# Nanobody interface with a Vibrio MmcQ/YjbR family DNA-binding protein

Target, the MmcQ/YjbR family DNA-binding protein from Vibrio: MNRFCLRIVVQLKSLVSLLLSYKGSTEEFPFGPETQVFKVKGKMFALIGRREGKDFINLKADPEDVPFLIEQFESISGGYHMNKRHWVTVTLDHSENEIVLEDLIAKSYQLVVSKLTKAQKLALSI

Starting nanobody, numbered sequentially along the chain: EVQLVESGGGLVQPGGSLTLSCAASGFTVSNYKMAWYRQAPGKKRELVAGIIDETRRVYMDSVKGRFTISRDNAKNSVYLQMNSLRAEDTAVYYCARIAYDRGSSKFDFHWGQGTLVTVSS

Folding the sequences together gives this model.
Amino acid sequence: MNRFCLRIVVQLKSLVSLLLSYKGSTEEFPFGPETQVFKVKGKMFALIGRREGKDFINLKADPEDVPFLIEQFESISGGYHMNKRHWVTVTLDHSENEIVLEDLIAKSYQLVVSKLTKAQKLALSI
Amino acid sequence: EVQLVESGGGLVQPGGSLTLSCAASGFTVSNYKMAWYRQAPGKKRELVAGIIDETRRVYMDSVKGRFTISRDNAKNSVYLQMNSLRAEDTAVYYCARIAYDRGSSKFDFHWGQGTLVTVSS
């Protein structure tokens, strides 16, 4: 494994830890070990996958933010295999995304949680 | 009103150094993520360096070890020290404030007017 591949692997472990730290977060592998899906109360808020030899994460975003994020960050594009109005893809091969990545994850989780039923929100103690 | 005013750009030979400054008004720089972007002719704007919080900084790979982002809270200013400059560093450099407003749950970016850096023999 070369230097870049090793760095990417270390980043993914930290990223997975962060995603699992959200209340009620669970990890699933519905398409095999290379696609990791993170859910809260059965609703996906993050997906880690690989495309063209690079790791990426899909995150739900506010539709008003999506065009702006894509313009401001080279590593951010419309959701890969997702609704491009509501999802973005962050390619994890550039350090530039670190400035907003934690905020984007927090926002994705919040957007998904905001659409849960009152009973589901109560079960999360949120 | 939020304002960001860049200065310090100019013509420099390869291997030279420049310090870019960003004077901010209308907000306190220490309360926000601050960044430098650059845009070369015909190229997409790219993030060069950023301040995440009190301790964390990010840099694009091609500038690591050569550029240093810093801030001076007393002067409400952000700086980019650029060393070992190369021809490919030629661009307009922009100071940016990056905010995530938790009340409205939206990203809000503010830009300066830019300062030109030319690295040429």

All structures and binding effects described here were computed, not measured.

## CDR2 and CDR3

Step 1 changed binder arginine 56 to asparagine and serine 105 to threonine, and predicted binding was unchanged. In CDR2, Asn56 gave up a salt bridge with target Glu102 and rested against target Arg7 instead. In CDR3, Thr105 kept the backbone hydrogen bond to target Lys107. The salt bridge appeared dispensable here, and the starting sequence remained the working design.

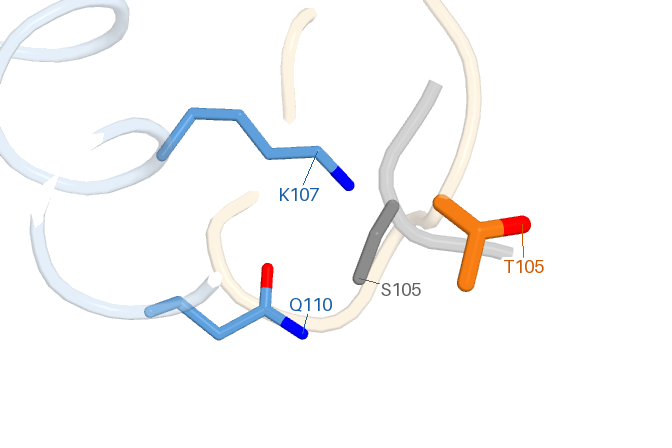
Serine 105 to threonine, with the old side chain in gray, the new one in orange, and target Lys107 and Gln110 in blue. Dashes in these pictures mark polar contacts in a single prediction; only those that persist from model to model count as bonds in the text.

In step 2, isoleucine 98 to threonine and serine 105 to glycine, both in CDR3, were predicted to be neutral and were not kept. Ile98 had packed against target Ile99, which the more polar threonine only grazed. Gly105 still hydrogen-bonded to target Lys107, since a backbone bond needs no side chain.

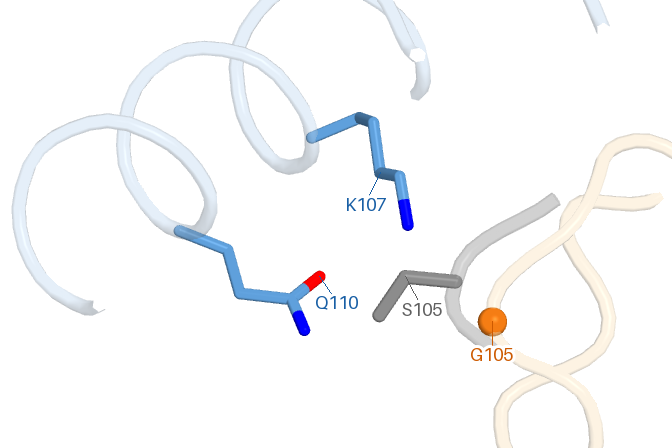
Serine 105 to glycine, near target Lys107 and Gln110.

Step 3 combined glutamate 54 to aspartate in CDR2 with glycine 103 to glutamate in CDR3. Predicted affinity held level, and neither was adopted. These positions made no lasting contact with the target before or after, which probably explains their tolerance.

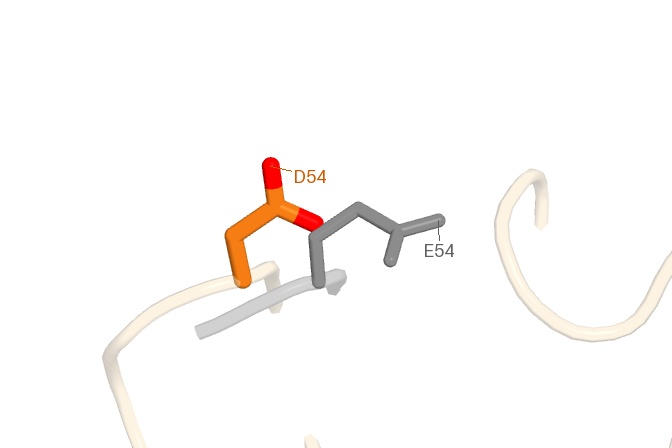
Glutamate 54 to aspartate, with no target residue close enough to draw.

## CDR3 along the target helices

Step 4 changed binder phenylalanine 107 to leucine and phenylalanine 109 to isoleucine. The variant was predicted to bind about as well and was set aside. Phe107 had lain against target Leu69, Val100, Asp103 and Leu104, whereas leucine reached only target Phe68 and Leu69. Ile109 kept target Phe68 but lost Phe73. This largely hydrophobic patch seemed to accept aliphatic side chains as well as rings.

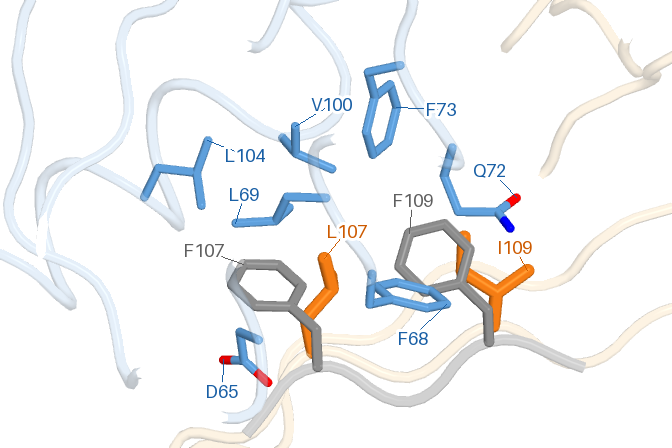
Phenylalanine 107 to leucine and phenylalanine 109 to isoleucine, among target Phe68, Leu69, Phe73, Val100 and Leu104.

Binder isoleucine 51 to valine and arginine 102 to asparagine, in step 5, left predicted binding unchanged. Neither position touched the target steadily in either form. Binder Ser105 traded target Lys107 for Asp62 at no evident net cost, and the working design stayed the same.

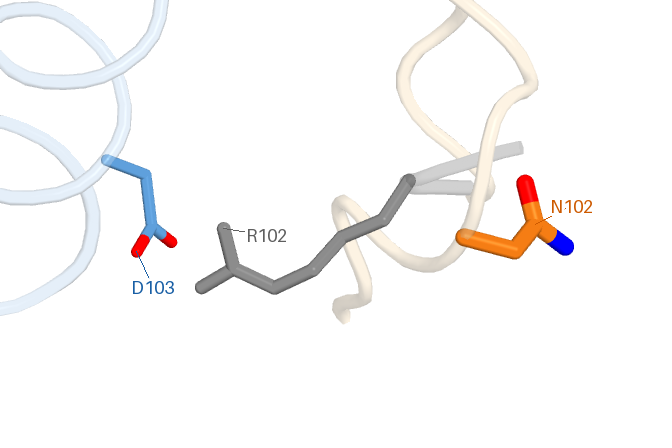
Arginine 102 to asparagine, near target Asp103.

Step 6 paired binder tyrosine 100 to phenylalanine with phenylalanine 109 to leucine. Predicted affinity rose, and both entered the working design. Phe100 stayed against target Asp103 and exchanged target Lys107 for Leu104. Leu109 moved from target Phe68 and Phe73 to Gln72, while binder Phe107 took over those rings and lost target Val100 and Asp103. Removing the hydroxyl at position 100 may have suited a more hydrophobic setting, but neither substitution was tested alone.

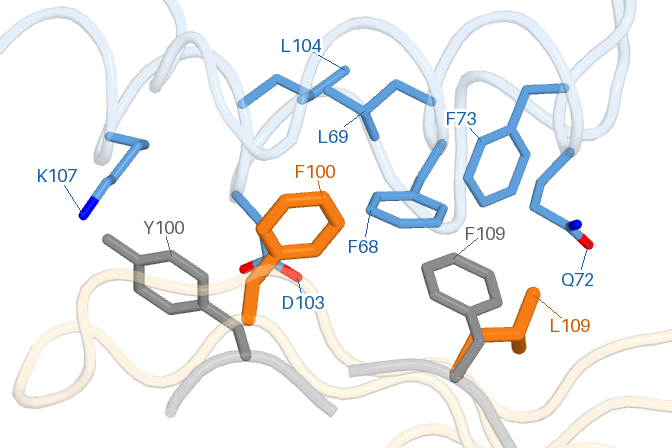
Tyrosine 100 to phenylalanine and phenylalanine 109 to leucine, with target Phe68, Gln72, Phe73, Asp103, Leu104 and Lys107.

## CDR1 and CDR2 around target Ile99

With lysine 33 to leucine in CDR1 and valine 58 to tyrosine in CDR2, the step 7 variant was far less likely to bind, by the model, and was discarded. Lys33 had formed a salt bridge with target Asp103 and a hydrogen bond to the backbone of target Ile99. Val58 had sat against target Ser95, Glu98 and Ile99. The variant could not be placed reliably, so the cause is uncertain: leucine's side chain cannot make those polar bonds, and tyrosine may have been too bulky.

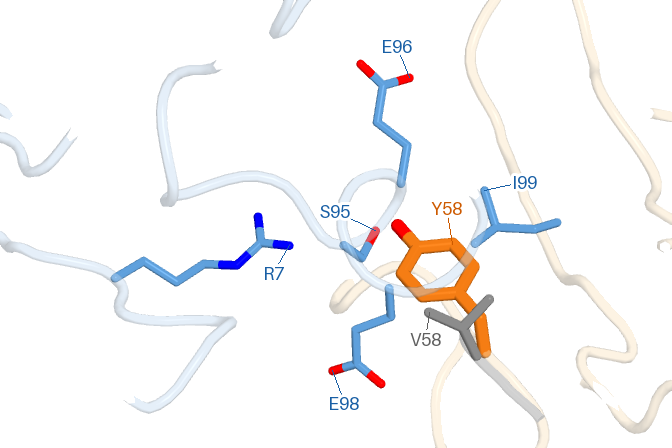
Valine 58 to tyrosine, with the variant laid onto the earlier pose beside target Ser95, Glu96, Glu98 and Ile99.

## The middle of CDR3

Step 8, binder arginine 102 to lysine and serine 105 to arginine, was predicted to be neutral and was not retained. In the working design, Arg102 made a backbone hydrogen bond to target Gln110, which Lys102 lacked. Arg105 merely brushed target Lys107, so its added charge found no steady partner.

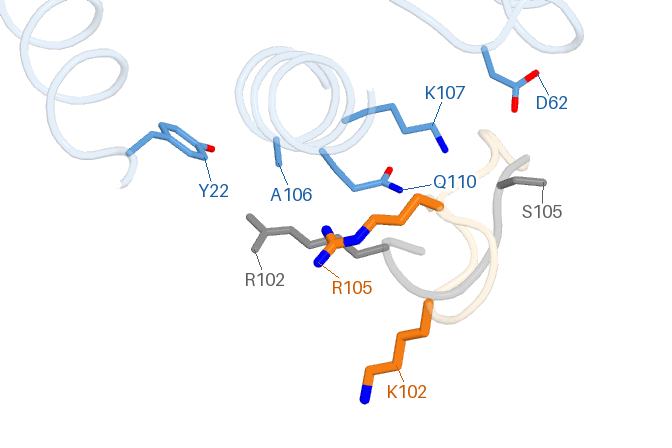
Arginine 102 to lysine and serine 105 to arginine, near target Asp62, Ala106, Lys107 and Gln110.

Step 9 changed binder isoleucine 98 to valine and arginine 102 to tryptophan. Predicted binding was reduced, and both were dropped. Val98 still met target Ile99, while Trp102 lost the backbone bond to target Gln110 and only skimmed that residue. Step 8 had lost the same bond without penalty, so the shorter valine or a poorly seated tryptophan seems a likelier cause.

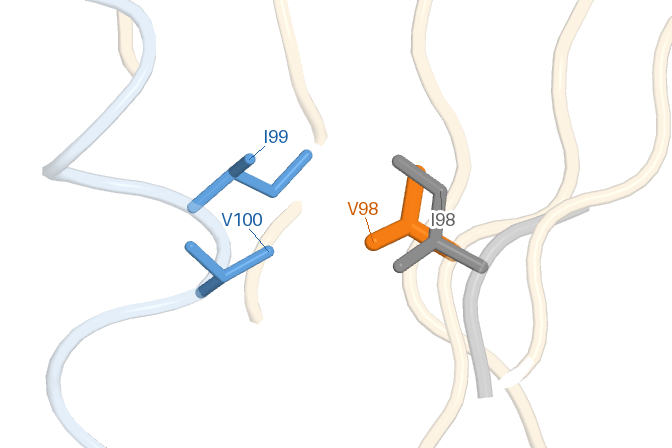
Isoleucine 98 to valine, beside target Ile99 and Val100.

In step 10, binder arginine 102 to tyrosine and serine 105 to tyrosine were predicted to be beneficial and were carried forward. Tyr102 hydrogen-bonded to target Asp103 and lay against it and Ala106. Where Ser105 had made only glancing contacts, Tyr105 covered target Ala106, Lys107 and Gln110, with a backbone bond to Lys107. Flat rings plausibly fit well over the small alanine on this helix.

The pose also shifted. Binder Tyr37 gained a hydrogen bond to target Glu96 and binder Lys106 a salt bridge with target Asp65, while binder Arg56 lost its bridge. The predicted gain therefore need not have come from the rings' own contacts alone.

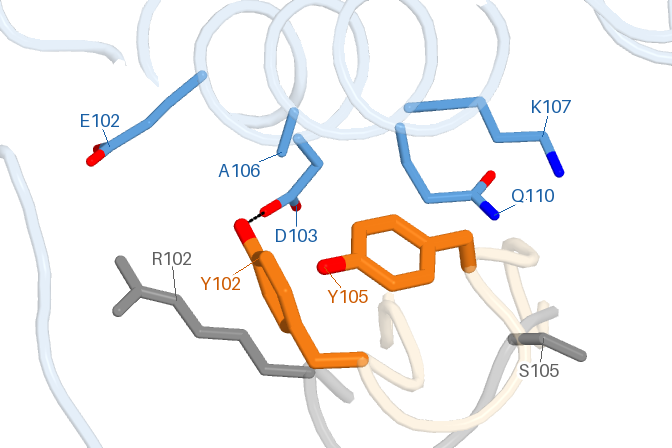
Arginine 102 to tyrosine and serine 105 to tyrosine, with the old binder laid onto the new pose by target Asp103, Ala106, Lys107 and Gln110.

Step 11 took binder tyrosine 102 to alanine and tyrosine 105 to serine, and predicted affinity fell. In a shifted pose, Ala102 made a backbone hydrogen bond to target Gln110 and Ser105 bonded to target Asp62. These bonds apparently could not replace the packing along the helix, so the working design kept both tyrosines.

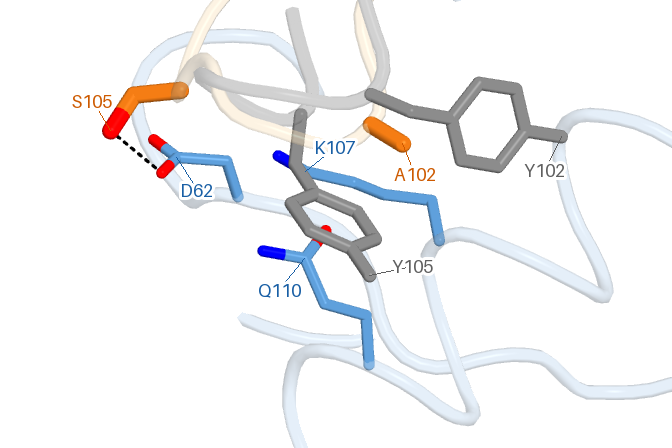
Tyrosine 102 to alanine and tyrosine 105 to serine, with the old binder laid onto the new pose by target Asp62, Lys107 and Gln110.

## The hydrophobic patch and its surroundings

Step 12 changed binder tyrosine 102 to leucine and phenylalanine 107 to alanine. This variant was predicted to bind far worse and was rejected. Leu102 touched target Lys107 and lacked the hydrogen bond to target Asp103. Phe107 had spanned target Leu69, Phe73, Val100, Asp103 and Leu104, but alanine only met target Phe68 and made a backbone bond to target Asp65. The pose moved, and binder Tyr105 lost target Ala106 and Gln110. Leucine had been tolerated at binder position 107 in step 4, so alanine may have been too small, although the change at 102 could share the blame.

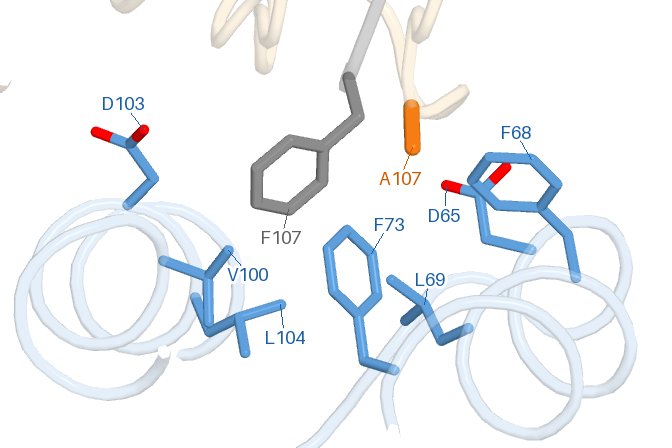
Phenylalanine 107 to alanine, among target Asp65, Phe68, Leu69, Phe73, Val100 and Leu104.

Binder phenylalanine 107 to lysine and leucine 109 to valine, in step 13, were predicted to be strongly deleterious and were not kept. No dependable pose emerged. Lysine would have brought a charge into the hydrophobic patch, and valine may have been too short to replace Leu109 against target Phe68, Gln72 and Phe73.

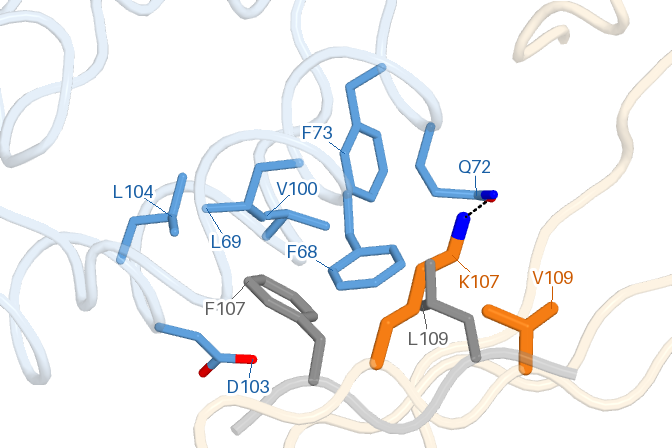
Phenylalanine 107 to lysine and leucine 109 to valine, with target Phe68, Leu69, Gln72, Phe73 and Val100.

Step 14 combined binder lysine 33 to valine with tyrosine 105 to aspartate. Predicted affinity fell sharply, leaving the working design as it was. The variant had no reliable placement, so its contacts are unknown. Valine could not reproduce the Lys33 salt bridge to target Asp103, and aspartate offered no ring to cover target Ala106, Lys107 and Gln110. Either loss may have mattered.

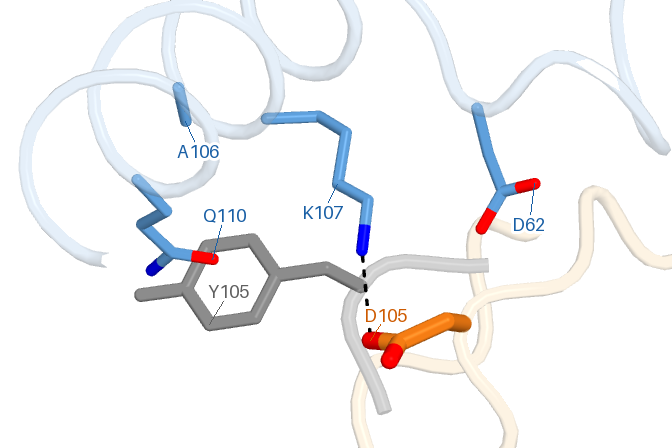
Tyrosine 105 to aspartate, near target Asp62, Ala106, Lys107 and Gln110.

Step 15 changed binder serine 104 to threonine and leucine 109 to phenylalanine. Predicted binding was improved, and both were adopted. Ser104 had grazed target Lys107, whereas Thr104 made no steady contact. Phe109 kept target Phe68 and Phe73 but left Gln72. As the pose shifted, framework Tyr37 switched its hydrogen bond from target Glu96 to the Gln72 backbone, and framework Lys44 and Leu47 gained target Glu71 and Phe73, respectively. Ring-to-ring packing may have helped seat the framework, though an effect of threonine on loop shape cannot be excluded.

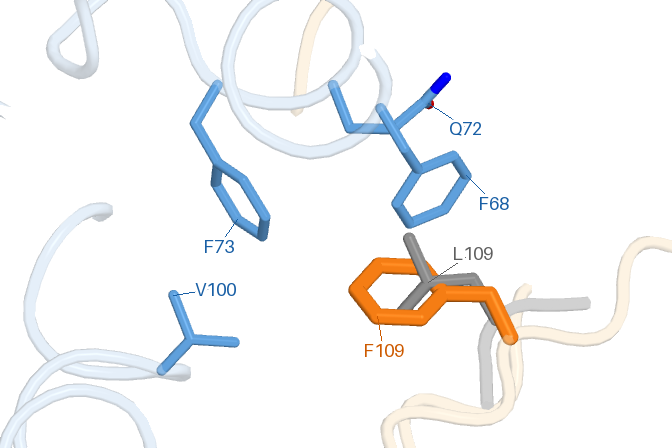
Leucine 109 to phenylalanine, beside target Phe68, Gln72, Phe73 and Val100.

## The whole interface

The best design overall came from step 15: EVQLVESGGGLVQPGGSLTLSCAASGFTVSNYKMAWYRQAPGKKRELVAGIIDETRRVYMDSVKGRFTISRDNAKNSVYLQMNSLRAEDTAVYYCARIAFDYGTYKFDFHWGQGTLVTVSS

It differed from the start by Phe100, Tyr102, Thr104 and Tyr105. It was predicted to bind far better than the start, with a confidently modelled interface.

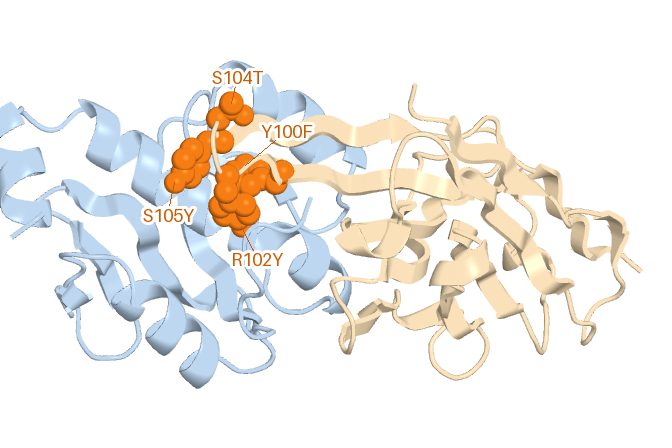
The final complex, with the target in pale blue, the binder in pale orange, and side chains that differ from the start as orange spheres.

The predictions favor sizeable hydrophobic side chains at binder positions 107 and 109, facing target Phe68, Leu69, Phe73, Val100 and Leu104. The best design had phenylalanine at both. Along the target helix from Asp103 to Gln110, they favor binder Phe100, Tyr102 and Tyr105, although each arrived as part of a pair. They also favor keeping binder Lys33 for its bonds to target Asp103 and the Ile99 backbone, with binder Ile52 and Ile98 packed around that isoleucine.

The changes to avoid are those that accompanied the largest predicted losses, each again in a pair: a tiny or charged residue at binder position 107, an aliphatic residue at 33, tyrosine at 58, leucine at 102, aspartate at 105 and valine at 109.